# Editing a nanobody against a FecR domain-containing protein

The target is a FecR domain-containing protein from Sphingomonadaceae, and the sequence here may be just one domain of it. The binder is a nanobody of 124 residues. Every structure and outcome below is a prediction, with no binding measurements behind it.

Target sequence: MLSFDQAKLADVAAEFNRYNDHKLVIADSNAAAIRIGGTFQASNVQVFARLLRDAYGLRIDRMGDEVTISS

Starting binder: QVQLVESGGGLVQTGDSLRLSCAASGRTSSDYAMGWFRQAPGKERELVAAILSSSGNPYYADFAKGRFTISRDNAKNMLYLRMSSLKPEDTAVYYCAAIPRDAVTLVPDSVDYWGQGTQVTVSS

The two are predicted to dock like this:
């Protein structure tokens, strides 16, 4: 389980990348600075990516083993 | 050390196409994703496109989608950016960039090596 209290998305992505084969990559500064709070399963990056799309309106591009996030 | 040298910039008109080249020298190992950034006067550098290291698939910023094509020739150690349907808003200095393979962000602070840049000017 990963818990965050208003952490920058860039830092949140780095933590998920320690536990997942599909790596998160943040493609712009606006997305990198978004603050994230909550508790997530460390190994379930797909649920987290869906939250980013649905709640934050971010674009999620899956390219093989990389998931690119942009605003 | 990696050295990057851009070329192919110039003055063009709205609607024109242009191909930028980036010659890499030194060891361009698998340790680096390669990309293009641009900086318009008075603005911060922004990502245009990158070739992501694991898949070789391109990523494009929204303004570049459908107009720009990034490609890489490993045999020649060259990175290219074909720009079509150019607009005055594309006027900027364009920089070739080497980004660590394990970088989490594709922002200027993540770049290990920059080229000196090539000016692209698009007149109306």
């Amino acid at each position: 389980m990963l818990s965050f209290d208003q952490a920058k998305l860039a830092d949140v992505a780095a933590e998920f990348n320690r536990y997942n084969d599909h790596k998160l990559v943040i493609a712009d500064s606006n997305a990198a600075a978004i603050r994230i709070g909550g508790t997530f399963q460390a190994s379930n990056v797909q649920v987290f990516a869906r939250l980013l799309r649905d709640a934050y309106g971010l674009r999620i591009d899956r390219m093989g083993d990389e998931v690119t996030i942009s605003s | 050390q990696v050295q990057l040298v851009e070329s192919g910039g110039g003055l063009v008109q709205t609607g024109d196409s242009l191909r930028l080249s980036c010659a890499a020298s030194g060891r361009t190992s698998s340790d680096y994703a390669m990309g293009w950034f641009r900086q318009a006067p008075g603005k911060e550098r922004e990502l245009v496109a990158a070739i992501l290291s694991s898949s070789g698939n391109p990523y494009y910023a929204d303004f570049a989608k459908g107009r720009f094509t990034i490609s890489r020739d490993n045999a020649k150690n060259m990175l290219y950016l074909r720009m079509s349907s150019l607009k005055p808003e594309d006027t900027a200095v364009y920089y070739c960039a080497a980004i660590p393979r394990d970088a989490v962000t594709l922002v200027p602070d993540s770049v290990d090596y920059w080229g000196q840049g090539t000016q692209v000017t698009v007149s109306s």

Numbering runs sequentially along each chain, not by an antibody scheme. The site on the target spans a helical face at A13 and A14, a strand and loop from K23 to D28, and further strands carrying R59, M63, E66, T68 and S70.

At the start, the binder's CDR3 residues 104 to 107 lie along the target's V25 to D28, with V104 reaching the helix. Its CDR2 meets the target's M63, E66, A27, T68 and S70, and its framework D62 forms a salt bridge with the target's R59. Each round edits the parent, meaning the best design so far, and is compared with it. All edits are to the binder.

## Round 1: P58M+V104M

Is P58M+V104M predicted to help or harm binding?

It harms predicted binding. In the parent, CDR2's P58 only grazes the target's M63, while CDR3's V104 rests on the target's A13 and A14 and shares a backbone hydrogen bond with its I26. The variant has no reliable placement on the target. Methionine may be too long for the space beside the helix, or losing proline may loosen CDR2; the pair cannot separate these causes. The parent stays.

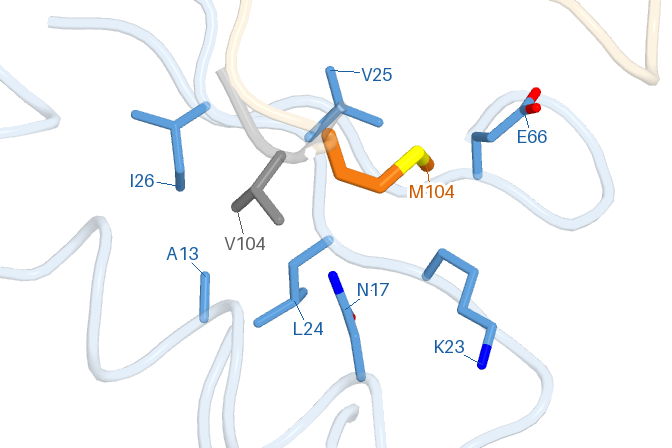
V104M is shown with the old side chain in gray, the new one in orange and target residues, including A13, N17 and I26, in blue. Dashes in these pictures mark polar contacts in a single prediction; the discussion ignores those that don't recur across predictions.

## Round 2: A103I+V104P

Should A103I+V104P leave the binder binding better or worse than the parent?

Neither; predicted binding looks about equal. In CDR3, A103 brushes the target's V25, and I103 finds no lasting contact. P104 keeps valine's packing on A13 and A14 and the backbone hydrogen bond to I26, presumably through its carbonyl, since proline has no amide hydrogen. Elsewhere, the binder's S55 gains a backbone hydrogen bond to the target's E66, and its V107 reaches S29. A compact ring appears to fit where valine does, but neither edit is kept.

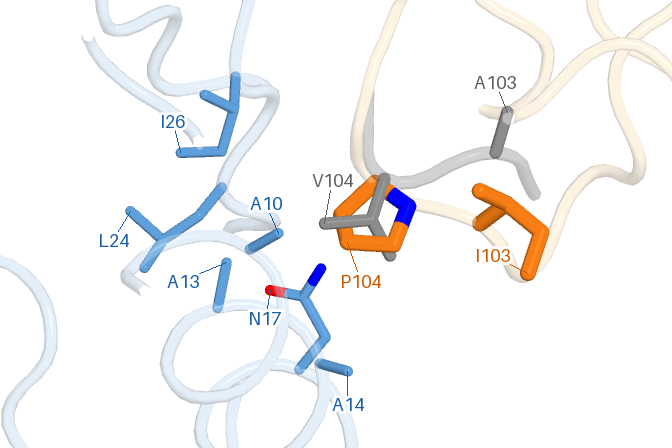
V104P and A103I are shown with target residues including A13, A14 and I26.

## Round 3: S53I+Y59S

Is predicted binding enhanced by S53I+Y59S?

No, it is diminished. Both positions are in CDR2. S53 has only a glancing contact with the target's E66, but Y59 lies against the target's A27 and T68 and hydrogen-bonds to its S70. The variant cannot be positioned with confidence. Serine is probably too short to replace the tyrosine ring, though a branched isoleucine at 53 could also disturb the loop. Both edits are dropped.

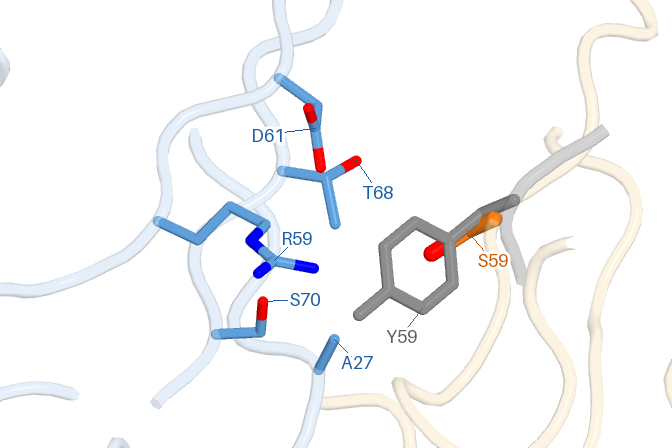
Y59S is shown with target residues including A27, T68 and S70.

## Round 4: L52E+T105H

Do the predictions have L52E+T105H helping or harming binding?

They have it harming binding. The parent's L52, in CDR2, leans on the target's E66, and its T105, in CDR3, sits against the target's I26. No dependable bound structure emerges for the variant. Glutamate would put a negative charge beside another, and histidine would bring a bulky ring to I26. Either could be responsible, and the parent is retained.

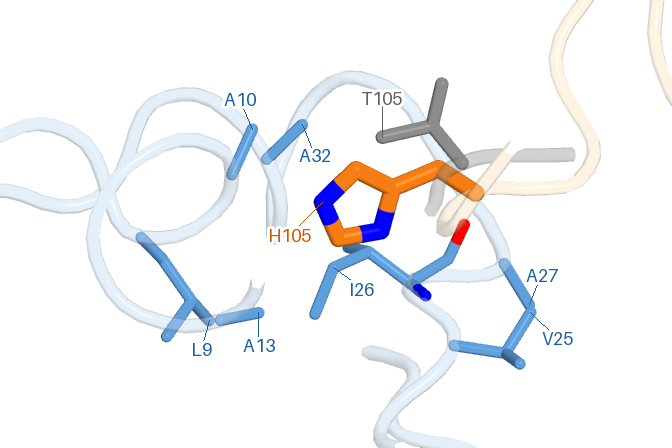
T105H is laid onto the earlier design's pose, with target residues including A10, I26 and A32.

## Round 5: T105I

Is T105I expected to bind better or worse than the parent?

Worse, by prediction. Isoleucine might seem a natural partner for the target's I26, which T105 already touches, yet the model no longer settles on a binding position. This single edit keeps threonine's branching while removing its hydroxyl and adding bulk. The likeliest inference is that there is little spare room here. T105 stays.

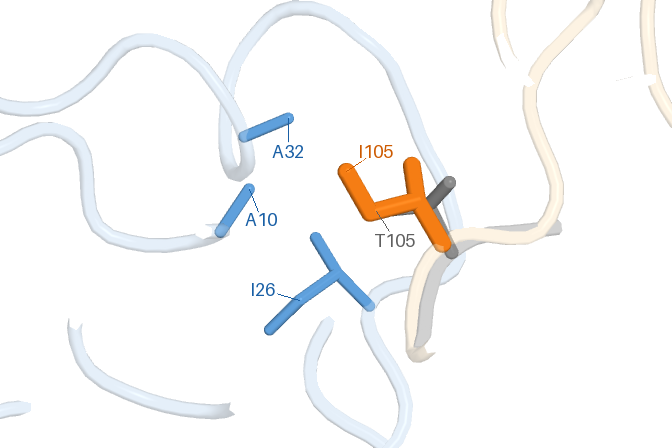
T105I is shown with the target's A10, I26 and A32.

## Round 6: S54R

Does S54R enhance computed binding?

Yes, it is enhanced. In CDR2, S54 hydrogen-bonds to the target's E66. R54 holds E66 with a backbone hydrogen bond and also lies against both E66 and the target's K23. Around it, the binder's L52 gains packing on M63, S55 gains a backbone hydrogen bond to E66, and V107 extends to S29.

Arginine's long side chain seems to cover surface that serine cannot reach. Its charge may also suit the acidic E66, although no salt bridge appears and K23 is itself positive. S54R is carried forward in the new parent.

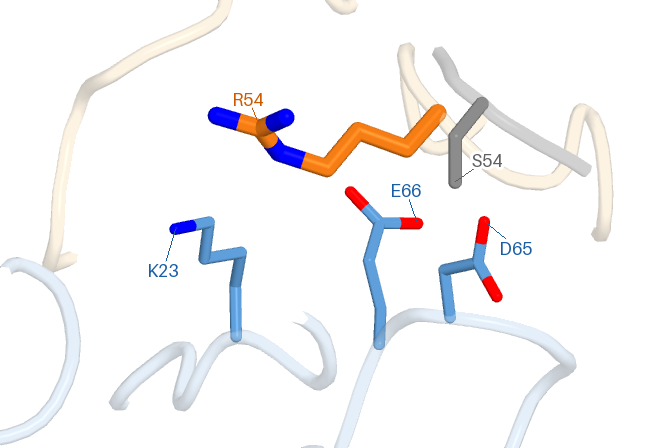
S54R is shown with the target's K23, D65 and E66.

## Round 7: R54E+N57D

In the model, does R54E+N57D help or harm binding?

It harms modelled binding. R54's contacts with the target's K23 and E66 disappear, and E54 makes no stable ones of its own. Also in CDR2, D57 settles against the target's M63, where N57 only skims M63 and G64. The binder's K65 gains a salt bridge with the target's D61, but three contacts go: binder L52 with M63, S55 with E66, and L106 with A27. Added negative charge near E66 plausibly pushes the loop out of place, though neither edit is isolated. The parent stands.

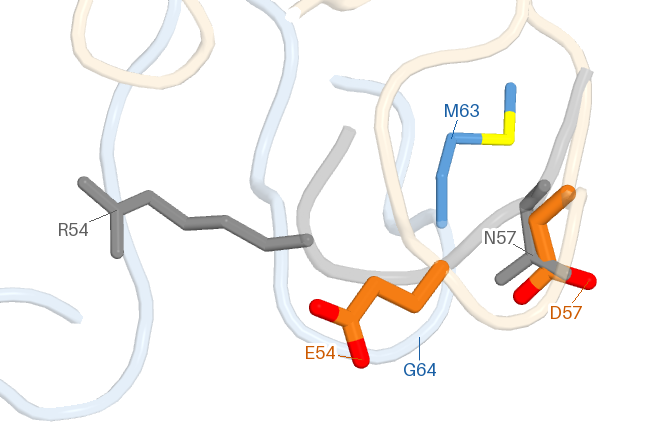
R54E and N57D are shown near the target's M63 and G64, with the old binder laid onto the new pose.

## Round 8: D31T+V107T

Compared with the parent, is D31T+V107T predicted to bind better or worse?

Neither; the two look much the same. Position 31, in CDR1, has no persistent contact with the target as aspartate or threonine. In CDR3, V107 touches the target's D28 and S29, while T107 keeps only D28. Threonine is close to valine in shape, which may explain why this polar patch accepts it. The edits are not adopted.

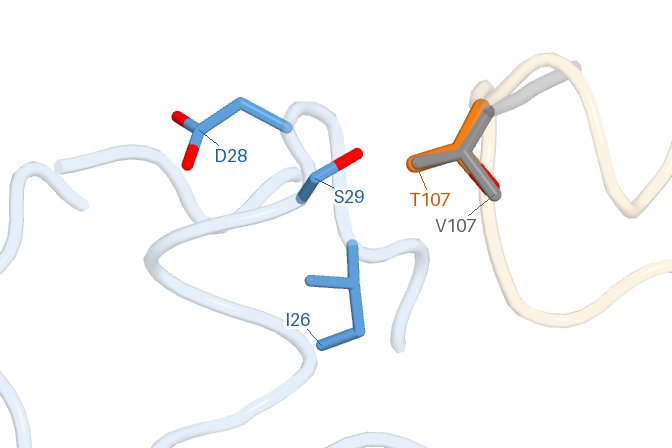
V107T is shown with the target's I26, D28 and S29.

## Round 9: S53R+V104L

Is binding expected to be enhanced by S53R+V104L?

No, predicted binding is greatly diminished. S53 lightly touches the target's E66, and V104 fits against its A13 and A14 while bonding to the I26 backbone. The variant has no trustworthy placement. Arginine could complement E66 in charge but is much larger than serine, and leucine reaches farther toward the helix than valine. Either might crowd its surroundings, and both are discarded.

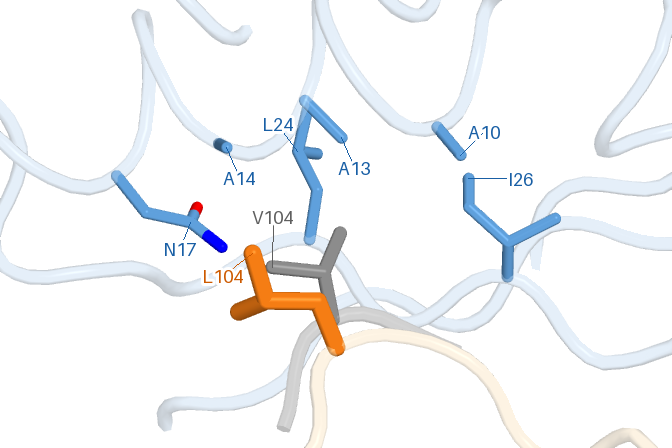
V104L is shown with target residues including A10, A13, A14 and I26.

## Round 10: T105A

Would T105A help or harm predicted binding?

Neither, really. A105 keeps only a slight contact with the target's I26, and the neighboring binder residue L106 loses its packing on A27. Threonine's hydroxyl therefore seems dispensable. Read alongside round 5, this suggests that position 105 tolerates shrinking better than growing. The parent keeps T105.

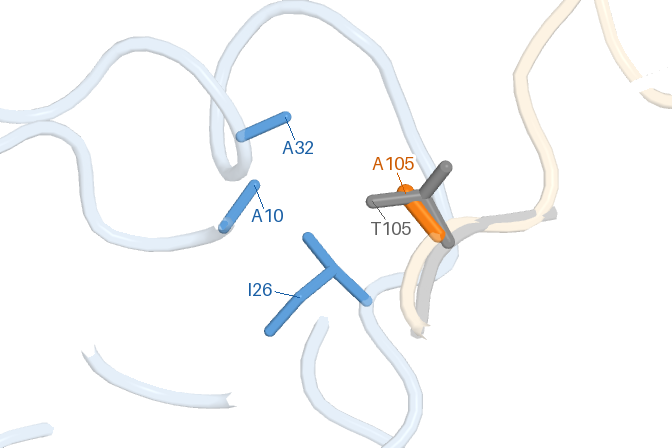
T105A is shown with the target's A10, I26 and A32.

## Round 11: V104L

Does V104L alone leave predicted binding better or worse than the parent's?

Far worse. Replacing the valine that meets the target's A13, A14 and I26 is enough to leave the complex without a credible arrangement. This edit could account for round 9 by itself, so that round says little about S53R. With proline tolerated and both leucine and methionine appearing in weaker designs, position 104 seems to need a short, compact side chain. Extra length may pry the backbone away from I26. V104 remains.

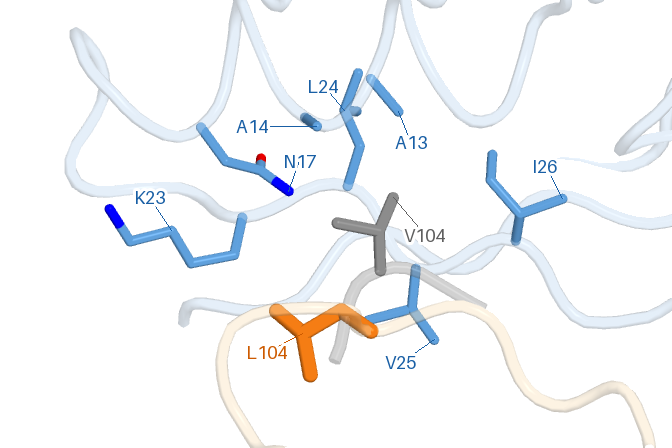
V104L is shown with target residues including A13, A14, N17 and I26.

## Round 12: N57R+V107L

Does the model show enhanced binding for N57R+V107L?

Yes, predicted binding is greatly enhanced. N57 only brushes the target's M63 and G64, whereas R57 lies against M63, and the binder's S55 now does too. L107 touches the same target residues as V107, namely D28 and S29.

Arginine's aliphatic stem suits a methionine neighbor, and leucine may fill the space at D28 and S29 more fully. The contact changes are modest for so large a gain, however, and neither edit can take the credit alone. Both join S54R in the new parent.

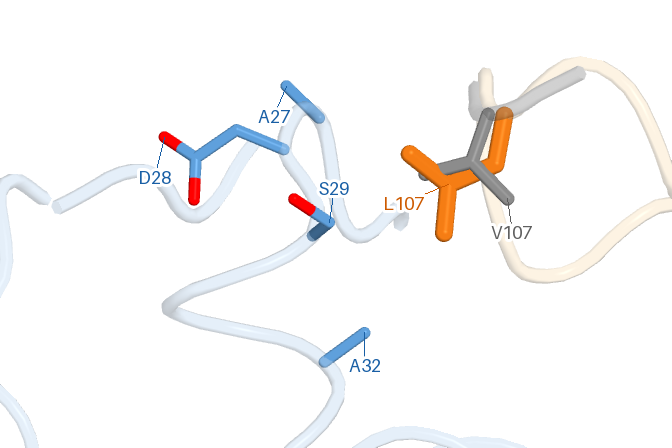
V107L is shown with the target's A27, D28, S29 and A32.

## Round 13: S53T

Is S53T computed to help or harm binding?

It harms computed binding. Serine and threonine both make only faint contact with the target's E66, but the adjacent binder residue L52 loses its packing on M63. The added methyl group may shift CDR2, which would explain how a position with so little direct contact can matter. S53 is retained.

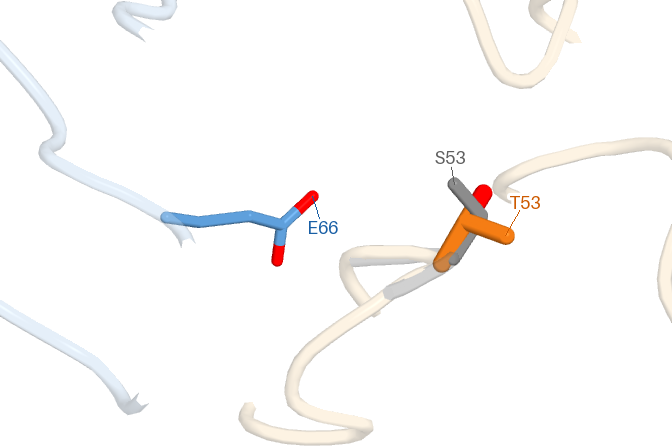
S53T is shown with the target's E66.

## Round 14: P58Y+Y59D

Should P58Y+Y59D bind better or worse than the parent?

Far worse, according to the prediction. P58 grazes the target's M63, while Y59 now spreads across its A27, M63 and T68. The variant finds no convincing position on the target. Aspartate would put a small, charged group on a largely nonpolar patch, and a tyrosine one position earlier does not rescue the design. This echoes round 3, though losing proline may also contribute. The parent is unchanged.

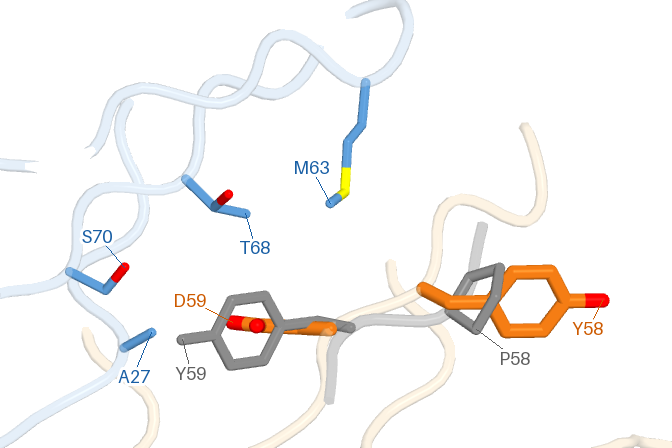
Y59D and P58Y are laid onto the earlier design's pose, with the target's A27, M63, T68 and S70.

## Round 15: L107F

Is predicted binding enhanced by L107F?

No, it is sharply diminished. L107 nestles against the target's D28 and S29, and with phenylalanine there the binder cannot be placed reliably. Valine, threonine and leucine are all accommodated, so the broad, rigid ring probably exceeds the available space. L107 stays.

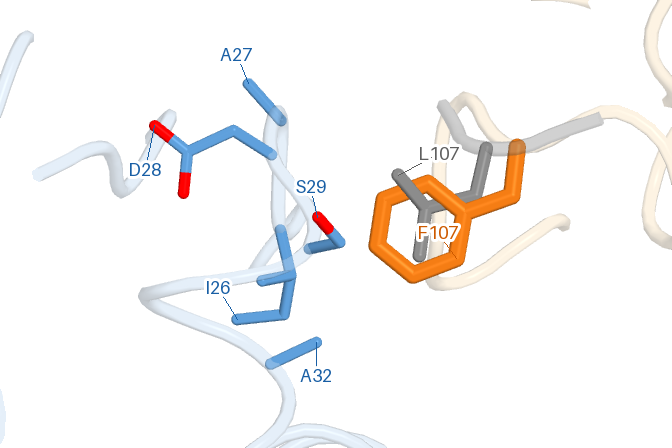
L107F is shown with target residues including D28, S29 and A32.

## Round 16: A33T+D112A

Is A33T+D112A expected to help or harm binding?

It helps predicted binding. In CDR1, A33 has no regular contact with the target, and T33 just reaches the target's E66. Position 112, in CDR3, makes no sustained contact before or after. These contacts do not explain the gain. Removing a negative charge or subtly reshaping the loops might contribute, but the edits are not tested separately. Both are carried into the new parent.

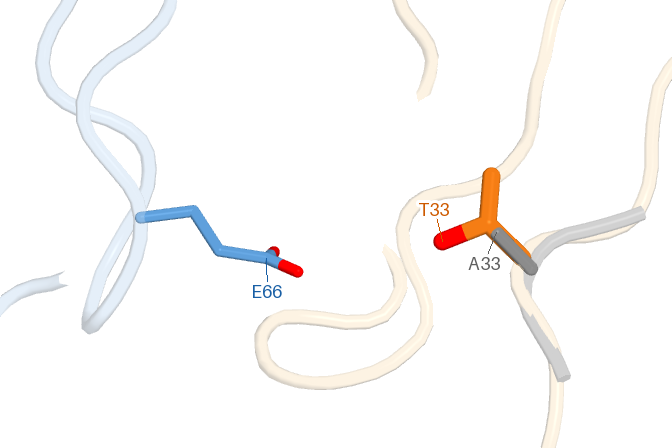
A33T is shown with the target's E66.

## Round 17: R54D+T105Q

Does R54D+T105Q leave modelled binding better or worse than the parent's?

Far worse. The parent's R54 covers the target's K23 and E66, and its T105 rests on I26; the variant yields no dependable complex. Aspartate puts a short acidic side chain near E66, recalling round 7, while glutamine enlarges position 105, recalling round 5. Either or both could explain the loss, and neither is kept.

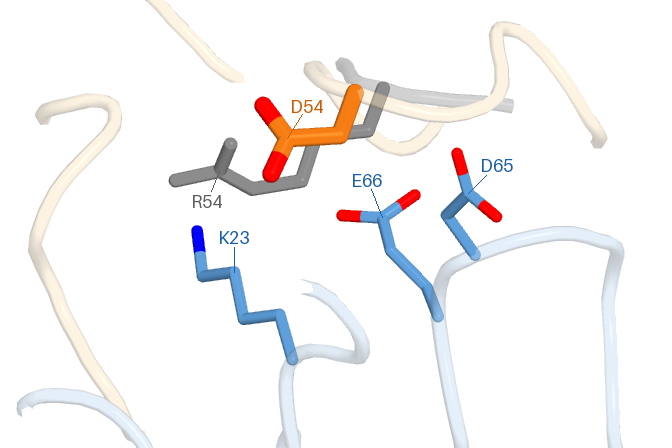
R54D is shown with the target's K23, D65 and E66.

## The best design and what the target favors

The best design comes from round 16 and carries A33T+S54R+N57R+V107L+D112A. It is predicted to bind far better than the starting nanobody, and its interface is modelled with confidence.

Final binder: QVQLVESGGGLVQTGDSLRLSCAASGRTSSDYTMGWFRQAPGKERELVAAILSRSGRPYYADFAKGRFTISRDNAKNMLYLRMSSLKPEDTAVYYCAAIPRDAVTLLPDSVAYWGQGTQVTVSS

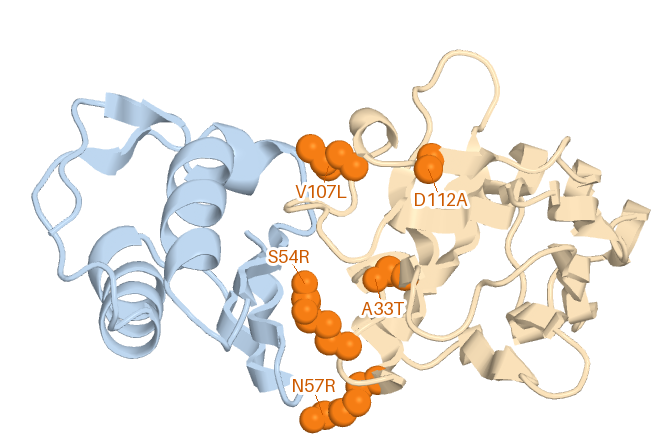
The whole final complex is shown with the target in pale blue, the binder in pale orange and the side chains that differ from the start as orange spheres.

The predictions favor a closely fitted CDR3, with binder residues 104 and 106 forming backbone hydrogen bonds to the target's I26. Position 104 suits a compact valine or proline against the target's A13 and A14, and 105 suits a small threonine or alanine. L106, never edited, covers the target's V25 and A27. The best design has leucine at 107, against the target's D28 and S29.

In CDR2, the predictions favor arginine at 54, across the target's K23 and E66, and serine at 53. The binder's L52, S55 and R57 gather around the target's M63, with S55 also hydrogen-bonding to E66, while Y59 supplies an aromatic surface for A27, M63 and T68. The framework D62 keeps its salt bridge to the target's R59. Evidence for R57, L107, T33 and A112 comes from paired edits, so their individual benefits remain uncertain.

Single edits argue most clearly against leucine at 104, isoleucine at 105, phenylalanine at 107 and threonine at 53. Paired edits also caution against acidic residues at 52 or 54 and against replacing Y59 with a small side chain. Overall, the predictions favor a binder that covers the target's M63 and E66 broadly while keeping CDR3 compact along I26.